Interviewer: An arginine flanked by histidines sits in the loops at this site on our target, an anti-sigma factor antagonist from Streptomyces. The binder is an antibody Fv, numbered sequentially along each chain.

The target sequence is: MTTHEGVPVVRLHGDLDEENVHDLDRLLAAAAAEGSTRTVVDLSRAHFVDSSVLHALLDAHAAHERAGAVLVLAGPLHVPVRRLFEVTGTAPAFRMADSLEAAITW

The starting VH and VL are: VH: QVELVQSGAEVKKPGESLKISCKGSGYGFTSHAIGWVRQAPGKGLEWMGEIEPFIDDTEYSPSFQGQVTISADKSISTAYLQWSSLKASDTAMYYCARIGESGTSYEYWGQGTLVTVSS VL: DIALTQPASVSGSPGQSITISCTGTSSDVGRFYIDSWYQQHPGKAPKLMIYEVSERPSGVSNRFSGSKSGNTASLTISGLQAEDEADYYCSSDASNGPTIVFGGGTKLTVL

Predicted complex (target, then binder):
């Protein structure tokens, strides 16, 4: 996790599944603890996301909303990841940006 | 049009320092990552690392970690590859390349910078 | 520990179809995402031919097609032409290694 002008940025790589969920939860909790009004999760390097990671992202979204903050997901998304959001109908639940820069400057 | 223009060929001796450049134009320089790729004479492509200029975040291949420095100067839309002490084995063609719209494929390439290191 | 294996060379005659394979050899928990193919003519920079397994950038002929089965990606060139003679590299984004890995390259000769 890095911070850019007060915005925490969590960059995810590769296959994201149950083995990654605890680490992801910890990173997102740390981002929230920095007191920022915005957190960015960069998914542009994620090849695969399963339902456990999707739930972690939904939980983080809800936690940010409760705290008066926003969570922004940054693409562009690889096809398998985009299809997960489409098939599950969860894409409208998230704030999605087409690039890391666009997400950070939301 | 997106264009990446690299600095000219270099002839150096072992132990000398070197910084080569890659200037991007035709797009918002900070909007996409820039990678560096090495190609030794007669050999294949080797990924060296990549910088995200907007957040100044750099990732290195394990093979090149500690061997080179990748950096960028956003004010002049330029990425750099730098050695503090060149070796003869650093003799190679070096390309910079920009990530395309997919986020993981290099769509635009510089013309290459030939670095020759010999005594 | 991530490696992409390609045949060292392939050859074909004008008008034929040829296929170049690229196989990931990592046994880590993550998977290869072998999604890209690059063409390189002698003395020139590489050119992206395929991304996202099977997509072509604007300006790339539909004679070039990509596919994937398991850990093996394939680049198929139909209607082979003399100018297709070049080196071809696959690349992958890896789950727990460097961001990009290139295959060793395949020299295509058009006879």
């Amino acid at each position: 996790m890095t911070t850019h002008e007060g915005v925490p940025v969590v960059r995810l790589h590769g296959d994201l599944d149950e083995e990654n969920v605890h680490d992801l939860d910890r990173l997102l909790a740390a981002a929230a603890a920095e007191g920022s009004t915005r957190t960015v999760v960069d998914l542009s390097r994620a090849h695969f996301v399963d339902s456990s990671v999707l739930h972690a992202l939904l939980d983080a979204h809800a936690a940010h909303e409760r705290a008066g903050a926003v969570l922004v997901l940054a693409g562009p998304l690889h096809v398998p990841v985009r299809r997960l959001f489409e098939v599950t109908g969860t894409a409208p639940a998230f704030r999605m940006a087409d690039s890391l820069e666009a997400a950070i400057t939301w | 049009q997106v264009e990446l223009v690299q600095s000219g060929a270099e002839v150096k001796k072992p132990g000398e320092s070197l910084k080569i450049s890659c200037k991007g134009s035709g797009y918002g320089f900070t909007s996409h990552a820039i990678g560096w790729v090495r190609q030794a004479p007669g050999k294949g492509l080797e990924w060296m690392g990549e910088i995200e200029p907007f957040i100044d975040d750099t990732e290195y291949s394990p093979s090149f970690q500690g061997q080179v420095t990748i950096s960028a100067d956003k004010s002049i839309s330029t990425a750099y590859l730098q050695w503090s002490s060149l070796k003869a084995s650093d003799t190679a063609m070096y390309y910079c390349a920009r990530i395309g719209e997919s986020g993981t494929s290099y769509e635009y390439w510089g013309q290459g910078t030939l670095v020759t290191v010999s005594s | 520990d991530i490696a992409l294996t390609q045949p060292a060379s392939v050859s074909g005659s004008p008008g034929q179809s040829i296929t170049i394979s690229c196989t990931g050899t990592s046994s880590d928990v993550g998977r290869f995402y072998i999604d890209s193919w690059y063409q390189q003519h002698p003395g020139k920079a590489p050119k992206l031919m395929i991304y996202e397994v099977s997509e072509r950038p604007s300006g790339v002929s539909n004679r070039f097609s990509g596919s994937k089965s398991g850990n093996t990606a394939s680049l198929t060139i139909s209607g082979l032409q003399a100018e297709d003679e070049a080196d071809y590299y696959c690349s992958s984004d890896a789950s727990n290694g460097p961001t990009i890995v290139f295959g060793g390259g395949t020299k295509l000769t058009v006879l």

How do they meet?

Designer: That arginine, target Arg45, forms a salt bridge with VH Glu50. The rest of CDR-H2 reaches target Arg11 and a helix, while VL lies over target His47 and His78. All structures and outcomes here are computed rather than measured, so they may be mistaken.

Interviewer: What comes of changing VL aspartate 93 to glutamate and VL alanine 94 to valine, in CDR-L3?

Designer: The variant ranks higher and becomes the current lead. Glu93 keeps the hydrogen bond to target His47, and its longer side chain also reaches target His78 and Arg45. Val94 has no settled contact, while VL Tyr33 shifts to hydrogen-bond with target Asp15. Neither edit can take the credit alone.

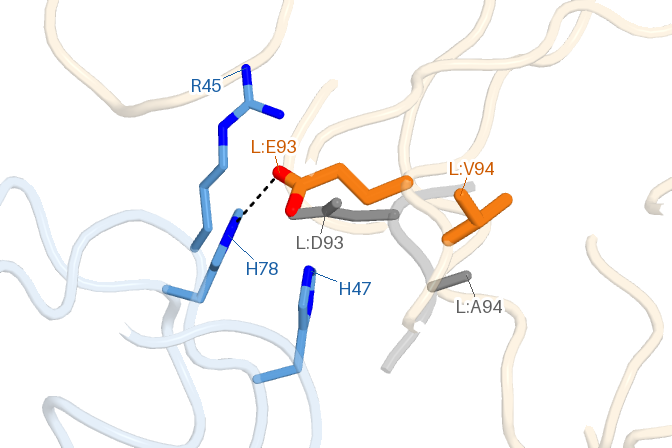
VL aspartate 93 to glutamate and alanine 94 to valine, with old side chains gray, new ones orange, and target Arg45, His47 and His78 blue. Here and below, any dashes link polar atoms that lie close in one sampled model; a bond that most other predictions lack is treated as absent in the text.

Interviewer: And VH isoleucine 55 to aspartate in CDR-H2, with VL proline 98 to serine in CDR-L3?

Designer: That pair is computed to be strongly unfavorable. In the current lead, Ile55 rests against target His4 and Leu100, and the Pro98 backbone hydrogen-bonds to target Arg45. The variant cannot be placed reliably. A charge beside leucine or a looser loop could be responsible.

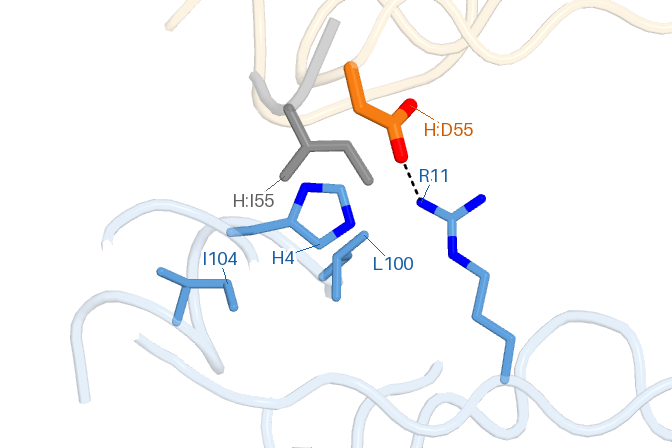
VH isoleucine 55 to aspartate, with target His4, Arg11, Leu100 and Ile104.

Interviewer: What about VH aspartate 57 to glycine in CDR-H2, plus VL aspartate 35 to leucine in CDR-L1?

Designer: It ranks far lower. Glycine gives up the salt bridge to target Arg11, and Leu35 finds no steady partner where aspartate grazes target His47 and His78. VL Tyr33 also loses its hydrogen bonds to target Asp15. These polar losses plausibly add up.

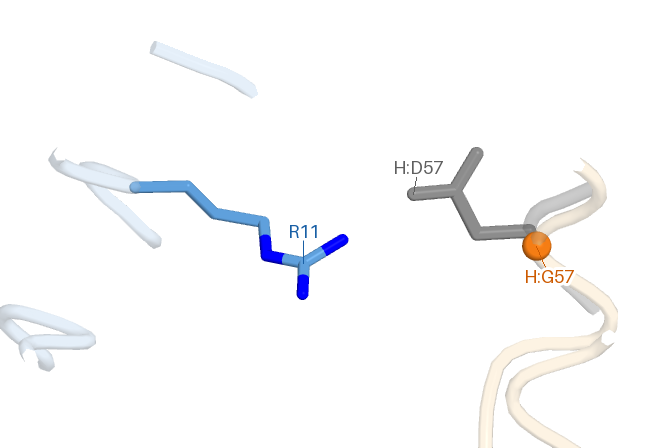
VH aspartate 57 to glycine, with target Arg11.

Interviewer: Take the first CDR of each chain: VH threonine 30 to histidine and VL tyrosine 33 to asparagine.

Designer: Together they rank far lower, and no trustworthy pose emerges. In the current lead, Thr30 hydrogen-bonds to target Glu101. Tyr33 lies against target Gly14, Asp15 and His47, bonding to both the backbone and side chain of Asp15. Asparagine is probably too small to do all that, though either edit may contribute.

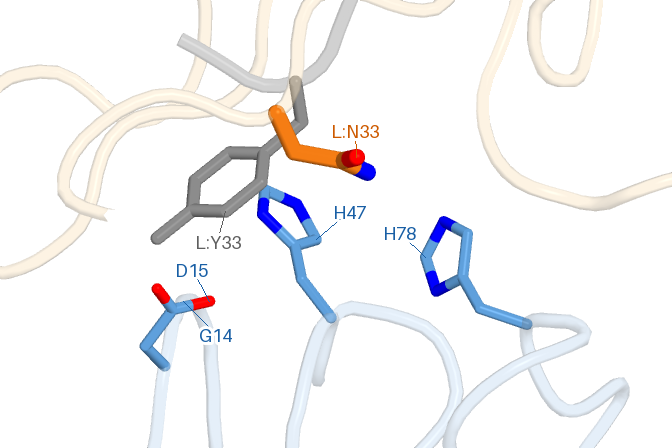
VL tyrosine 33 to asparagine, with target Gly14, Asp15, His47 and His78.

Interviewer: How does VH glycine 103 to glutamine fare, in CDR-H3?

Designer: It is computed to be unfavorable. Glycine only brushes target Pro76, whereas glutamine meets target Ser44 and makes a backbone hydrogen bond to Arg45. Other contacts appear too, but VH Ser31 loses its bond to target Glu101, VH Phe54 leaves target Thr105, and VL Tyr33 leaves target Gly14. Accommodating glutamine seems to disturb the wider fit.

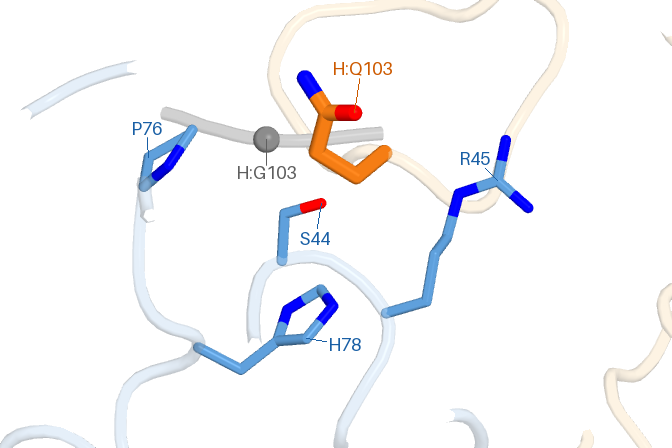
VH glycine 103 to glutamine, with target Ser44, Arg45, Pro76 and His78.

Interviewer: And VL glutamate 93 to glutamine with VL proline 98 to glutamine?

Designer: The variant ranks far lower. Glu93 hydrogen-bonds to target His47 and His78, and the Pro98 backbone to target Arg45, but their replacements have no dependable pose. Removing a negative charge near arginine may hurt, as may losing proline's rigidity.

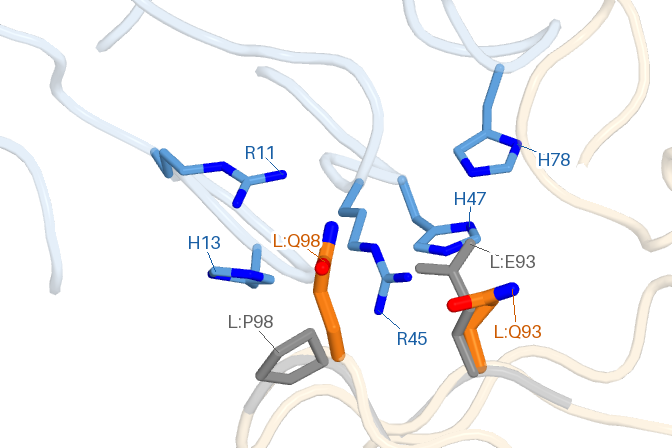
VL glutamate 93 to glutamine and proline 98 to glutamine, laid onto the earlier design's pose, with target Arg11, His13, Arg45, His47 and His78.

Interviewer: What of VH phenylalanine 54 to asparagine, VH glutamate 101 to tryptophan and VL tyrosine 33 to asparagine?

Designer: The combination is computed to be highly unfavorable, and the binder sits differently. In CDR-H2, Phe54 covers target His4, Glu101, Ile104 and Thr105, whereas Asn54 lands on target His47. VL residue 33 moves from the target's Asp15 loop to Thr2. In CDR-H3, Trp101 trades a faint touch on target Pro76 for a patch including Leu12, Leu16 and Leu24. That hydrophobic packing apparently cannot make up for the original arrangement.

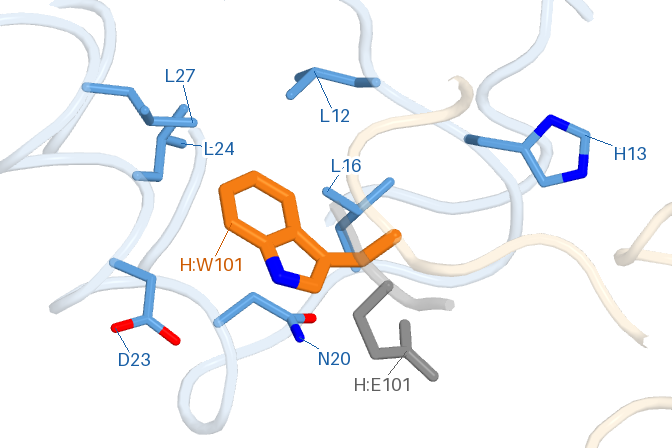
VH glutamate 101 to tryptophan, with the old binder laid onto the new pose, beside target Leu12, His13, Leu16, Asn20, Asp23, Leu24 and Leu27.

Interviewer: What of VH glycine 103 to proline, VL arginine 31 to histidine and VL glycine 97 to lysine?

Designer: This set is computed to be favorable, and all three edits enter the current lead. Pro103 nestles against target Ser44, Pro76 and His78, where glycine offers little. In CDR-L1, His31 hydrogen-bonds to target Asp15, replacing an arginine with no stable partner. In CDR-L3, Lys97 turns a light touch on target His13 into a backbone hydrogen bond. VL Glu93 loses its bond to target His78, but the combined gains seem to outweigh that.

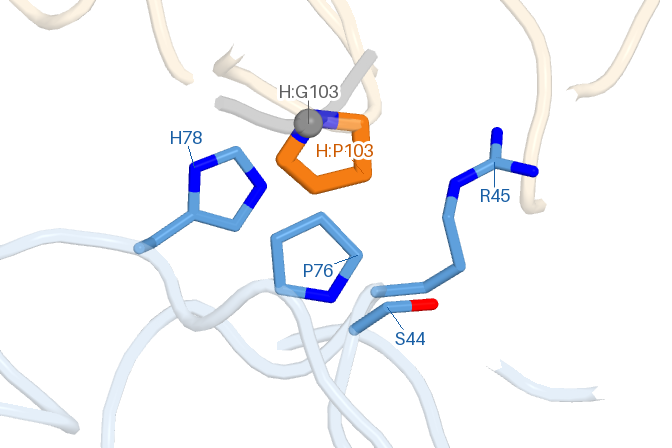
VH glycine 103 to proline, with target Ser44, Arg45, Pro76 and His78.

Interviewer: How about VH phenylalanine 54 to methionine?

Designer: Methionine ranks lower. It still touches target Glu101 and Ile104 and makes a backbone hydrogen bond to His4, but the packing against His4 and Thr105 goes. A flat ring probably covers this surface better than a flexible chain.

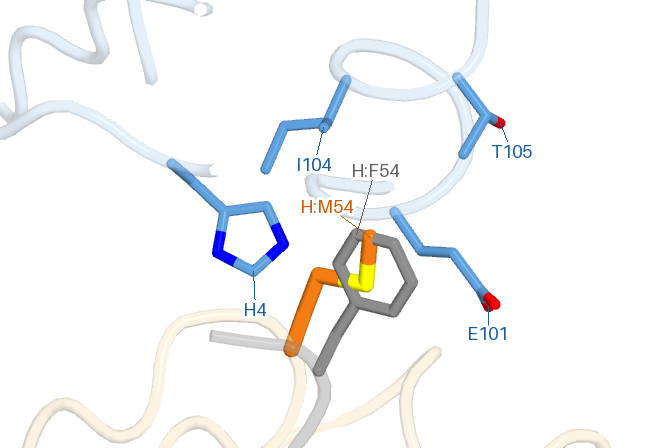
VH phenylalanine 54 to methionine, with target His4, Glu101, Ile104 and Thr105.

Interviewer: Within VL, what follows from glutamate 52 to asparagine, lysine 97 to serine and threonine 99 to tryptophan?

Designer: The result ranks far lower. Glu52, in CDR-L2, hydrogen-bonds to target His78 and the backbone of Val79, and the shorter, neutral asparagine holds neither. Ser97 merely skims target His13, and Trp99 loses threonine's faint contact with target Arg45. Losing Glu52 is a plausible cause, though it is not isolated.

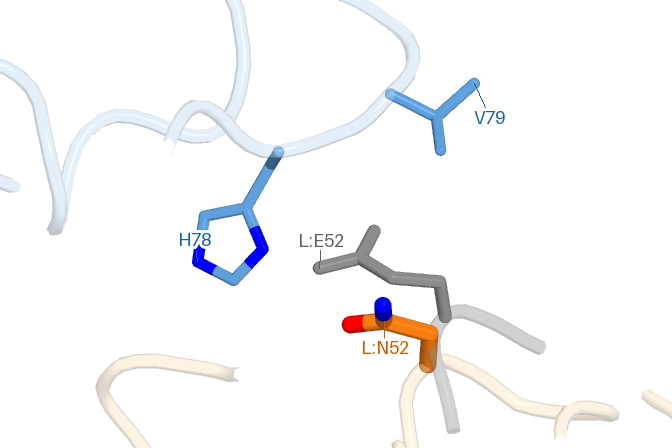
VL glutamate 52 to asparagine, with target His78 and Val79.

Interviewer: And VL glutamate 93 to aspartate, the starting residue?

Designer: Aspartate ranks higher and joins the current lead. It keeps the salt bridge to target Arg45 and the hydrogen bond to His47, and adds a bond and packing with His13, although VL Pro98 loses its backbone bond to target Arg45. The shorter acid seems to fit better in these surroundings, so the earlier paired gain need not come from glutamate.

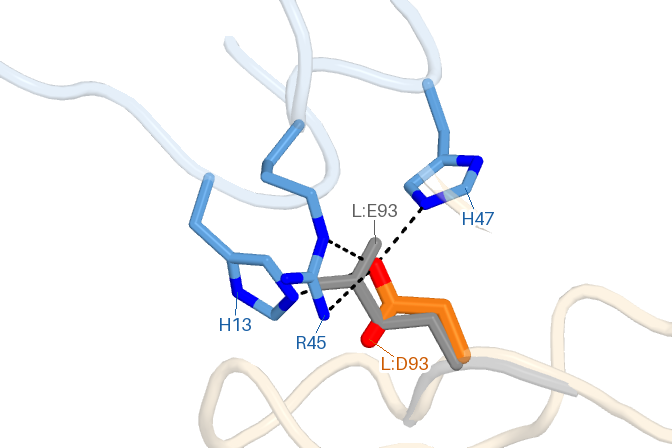
VL glutamate 93 to aspartate, with target His13, Arg45 and His47.

Interviewer: What does VH threonine 30 to histidine do by itself?

Designer: It is computed to be strongly unfavorable. Threonine's hydrogen bond to target Glu101 gives way to a marginal contact. A small hydroxyl side chain likely meets that carboxylate at a distance and angle the bulkier ring cannot match.

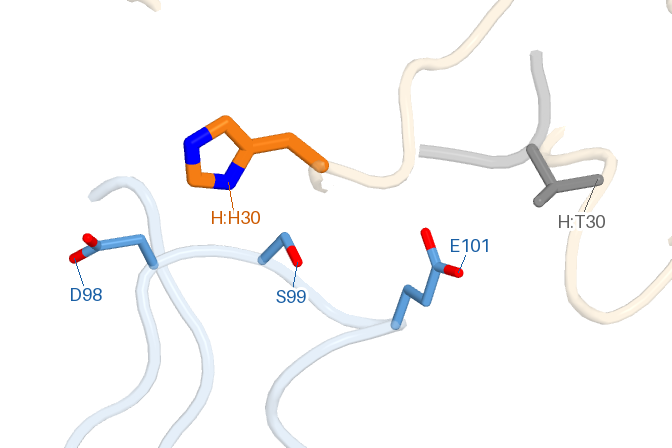
VH threonine 30 to histidine, with the old binder laid onto the new pose, beside target Asp98, Ser99 and Glu101.

Interviewer: And VL asparagine 96 to histidine, in CDR-L3?

Designer: That edit ranks lower. Both residues only graze target His13, and VL Lys97 even regains a backbone bond to it that the current lead lacks. The contacts do not explain the drop.

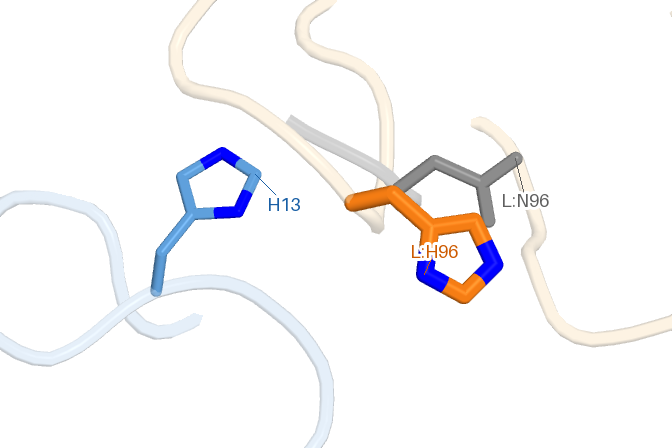
VL asparagine 96 to histidine, with target His13.

Interviewer: How does VL aspartate 93 to glutamine compare?

Designer: It ranks far lower. Glutamine keeps the bond to target His47 but loses His13, and a hydrogen bond to the Arg45 backbone replaces the salt bridge. VH Thr104 also comes off target Arg45, and VL Val94 loses a backbone bond to target His13. Since both acids can pair with Arg45, charge probably matters here as well as length.

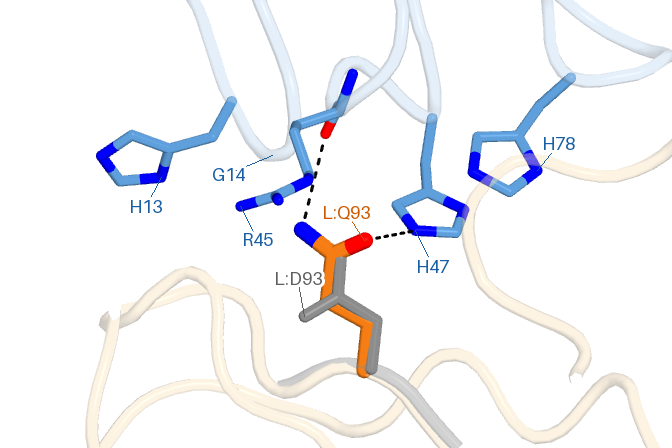
VL aspartate 93 to glutamine, with target His13, Gly14, Arg45, His47 and His78.

Interviewer: What about VL asparagine 96 to valine with VL isoleucine 100 to valine?

Designer: The pair is computed to be very unfavorable. These CDR-L3 positions lose their slight contacts with target His13 and Arg45, respectively. VL Tyr33 also abandons target Gly14 and Asp15 for His78 and Pro80, so the cost may be indirect, through how the loops support each other.

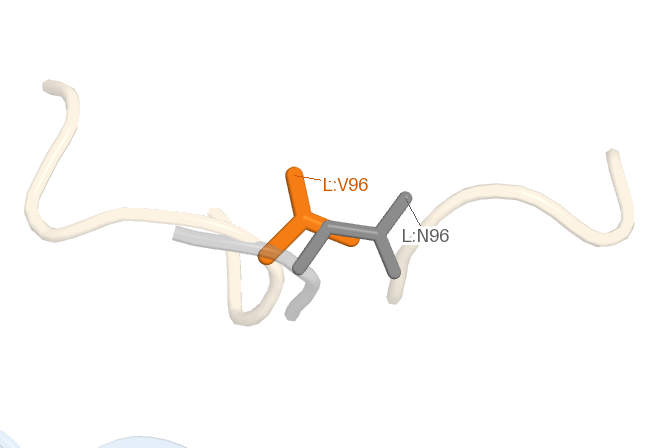
VL asparagine 96 to valine, with no target residue near enough to be drawn.

Interviewer: Which design comes out best overall?

Designer: The current lead, with VL Asp93 restored, ranks far higher than the start, and its interface is predicted with confidence. It carries VH glycine 103 to proline, VL arginine 31 to histidine, VL alanine 94 to valine and VL glycine 97 to lysine.

Its sequence is: VH: QVELVQSGAEVKKPGESLKISCKGSGYGFTSHAIGWVRQAPGKGLEWMGEIEPFIDDTEYSPSFQGQVTISADKSISTAYLQWSSLKASDTAMYYCARIGESPTSYEYWGQGTLVTVSS VL: DIALTQPASVSGSPGQSITISCTGTSSDVGHFYIDSWYQQHPGKAPKLMIYEVSERPSGVSNRFSGSKSGNTASLTISGLQAEDEADYYCSSDVSNKPTIVFGGGTKLTVL

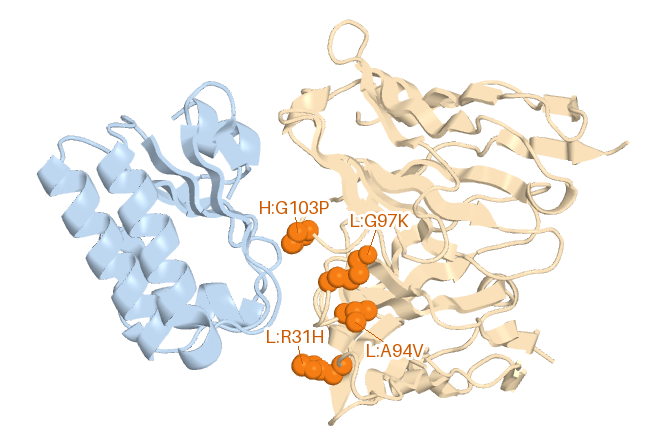
The whole final complex, with the target pale blue, the binder pale orange and side chains that differ from the start as orange spheres.

Interviewer: So what does this target want from a binder?

Designer: The predictions favor acids facing its arginines and histidines: VH Glu50 and VL Asp93 at target Arg45, VH Glu52 and Asp57 at target Arg11, and VL Glu52 at target His78. The clearest case is VL position 93, where aspartate outranks both glutamate and glutamine.

Along the target helix, they favor a small hydrogen-bond donor at VH Thr30 and an aromatic ring at VH Phe54. Grouped edits suggest, less firmly, a hydrophobic VH Ile55, a compact VH Pro103 against target Pro76, and VL His31 and Tyr33 bonding to target Asp15.

They argue against neutralizing those acids, replacing the aromatic rings, or placing glutamine at VH position 103. Even CDR-L3 positions that hardly meet the target call for caution, and added contacts are not expected to help when they displace the ones carrying the interface.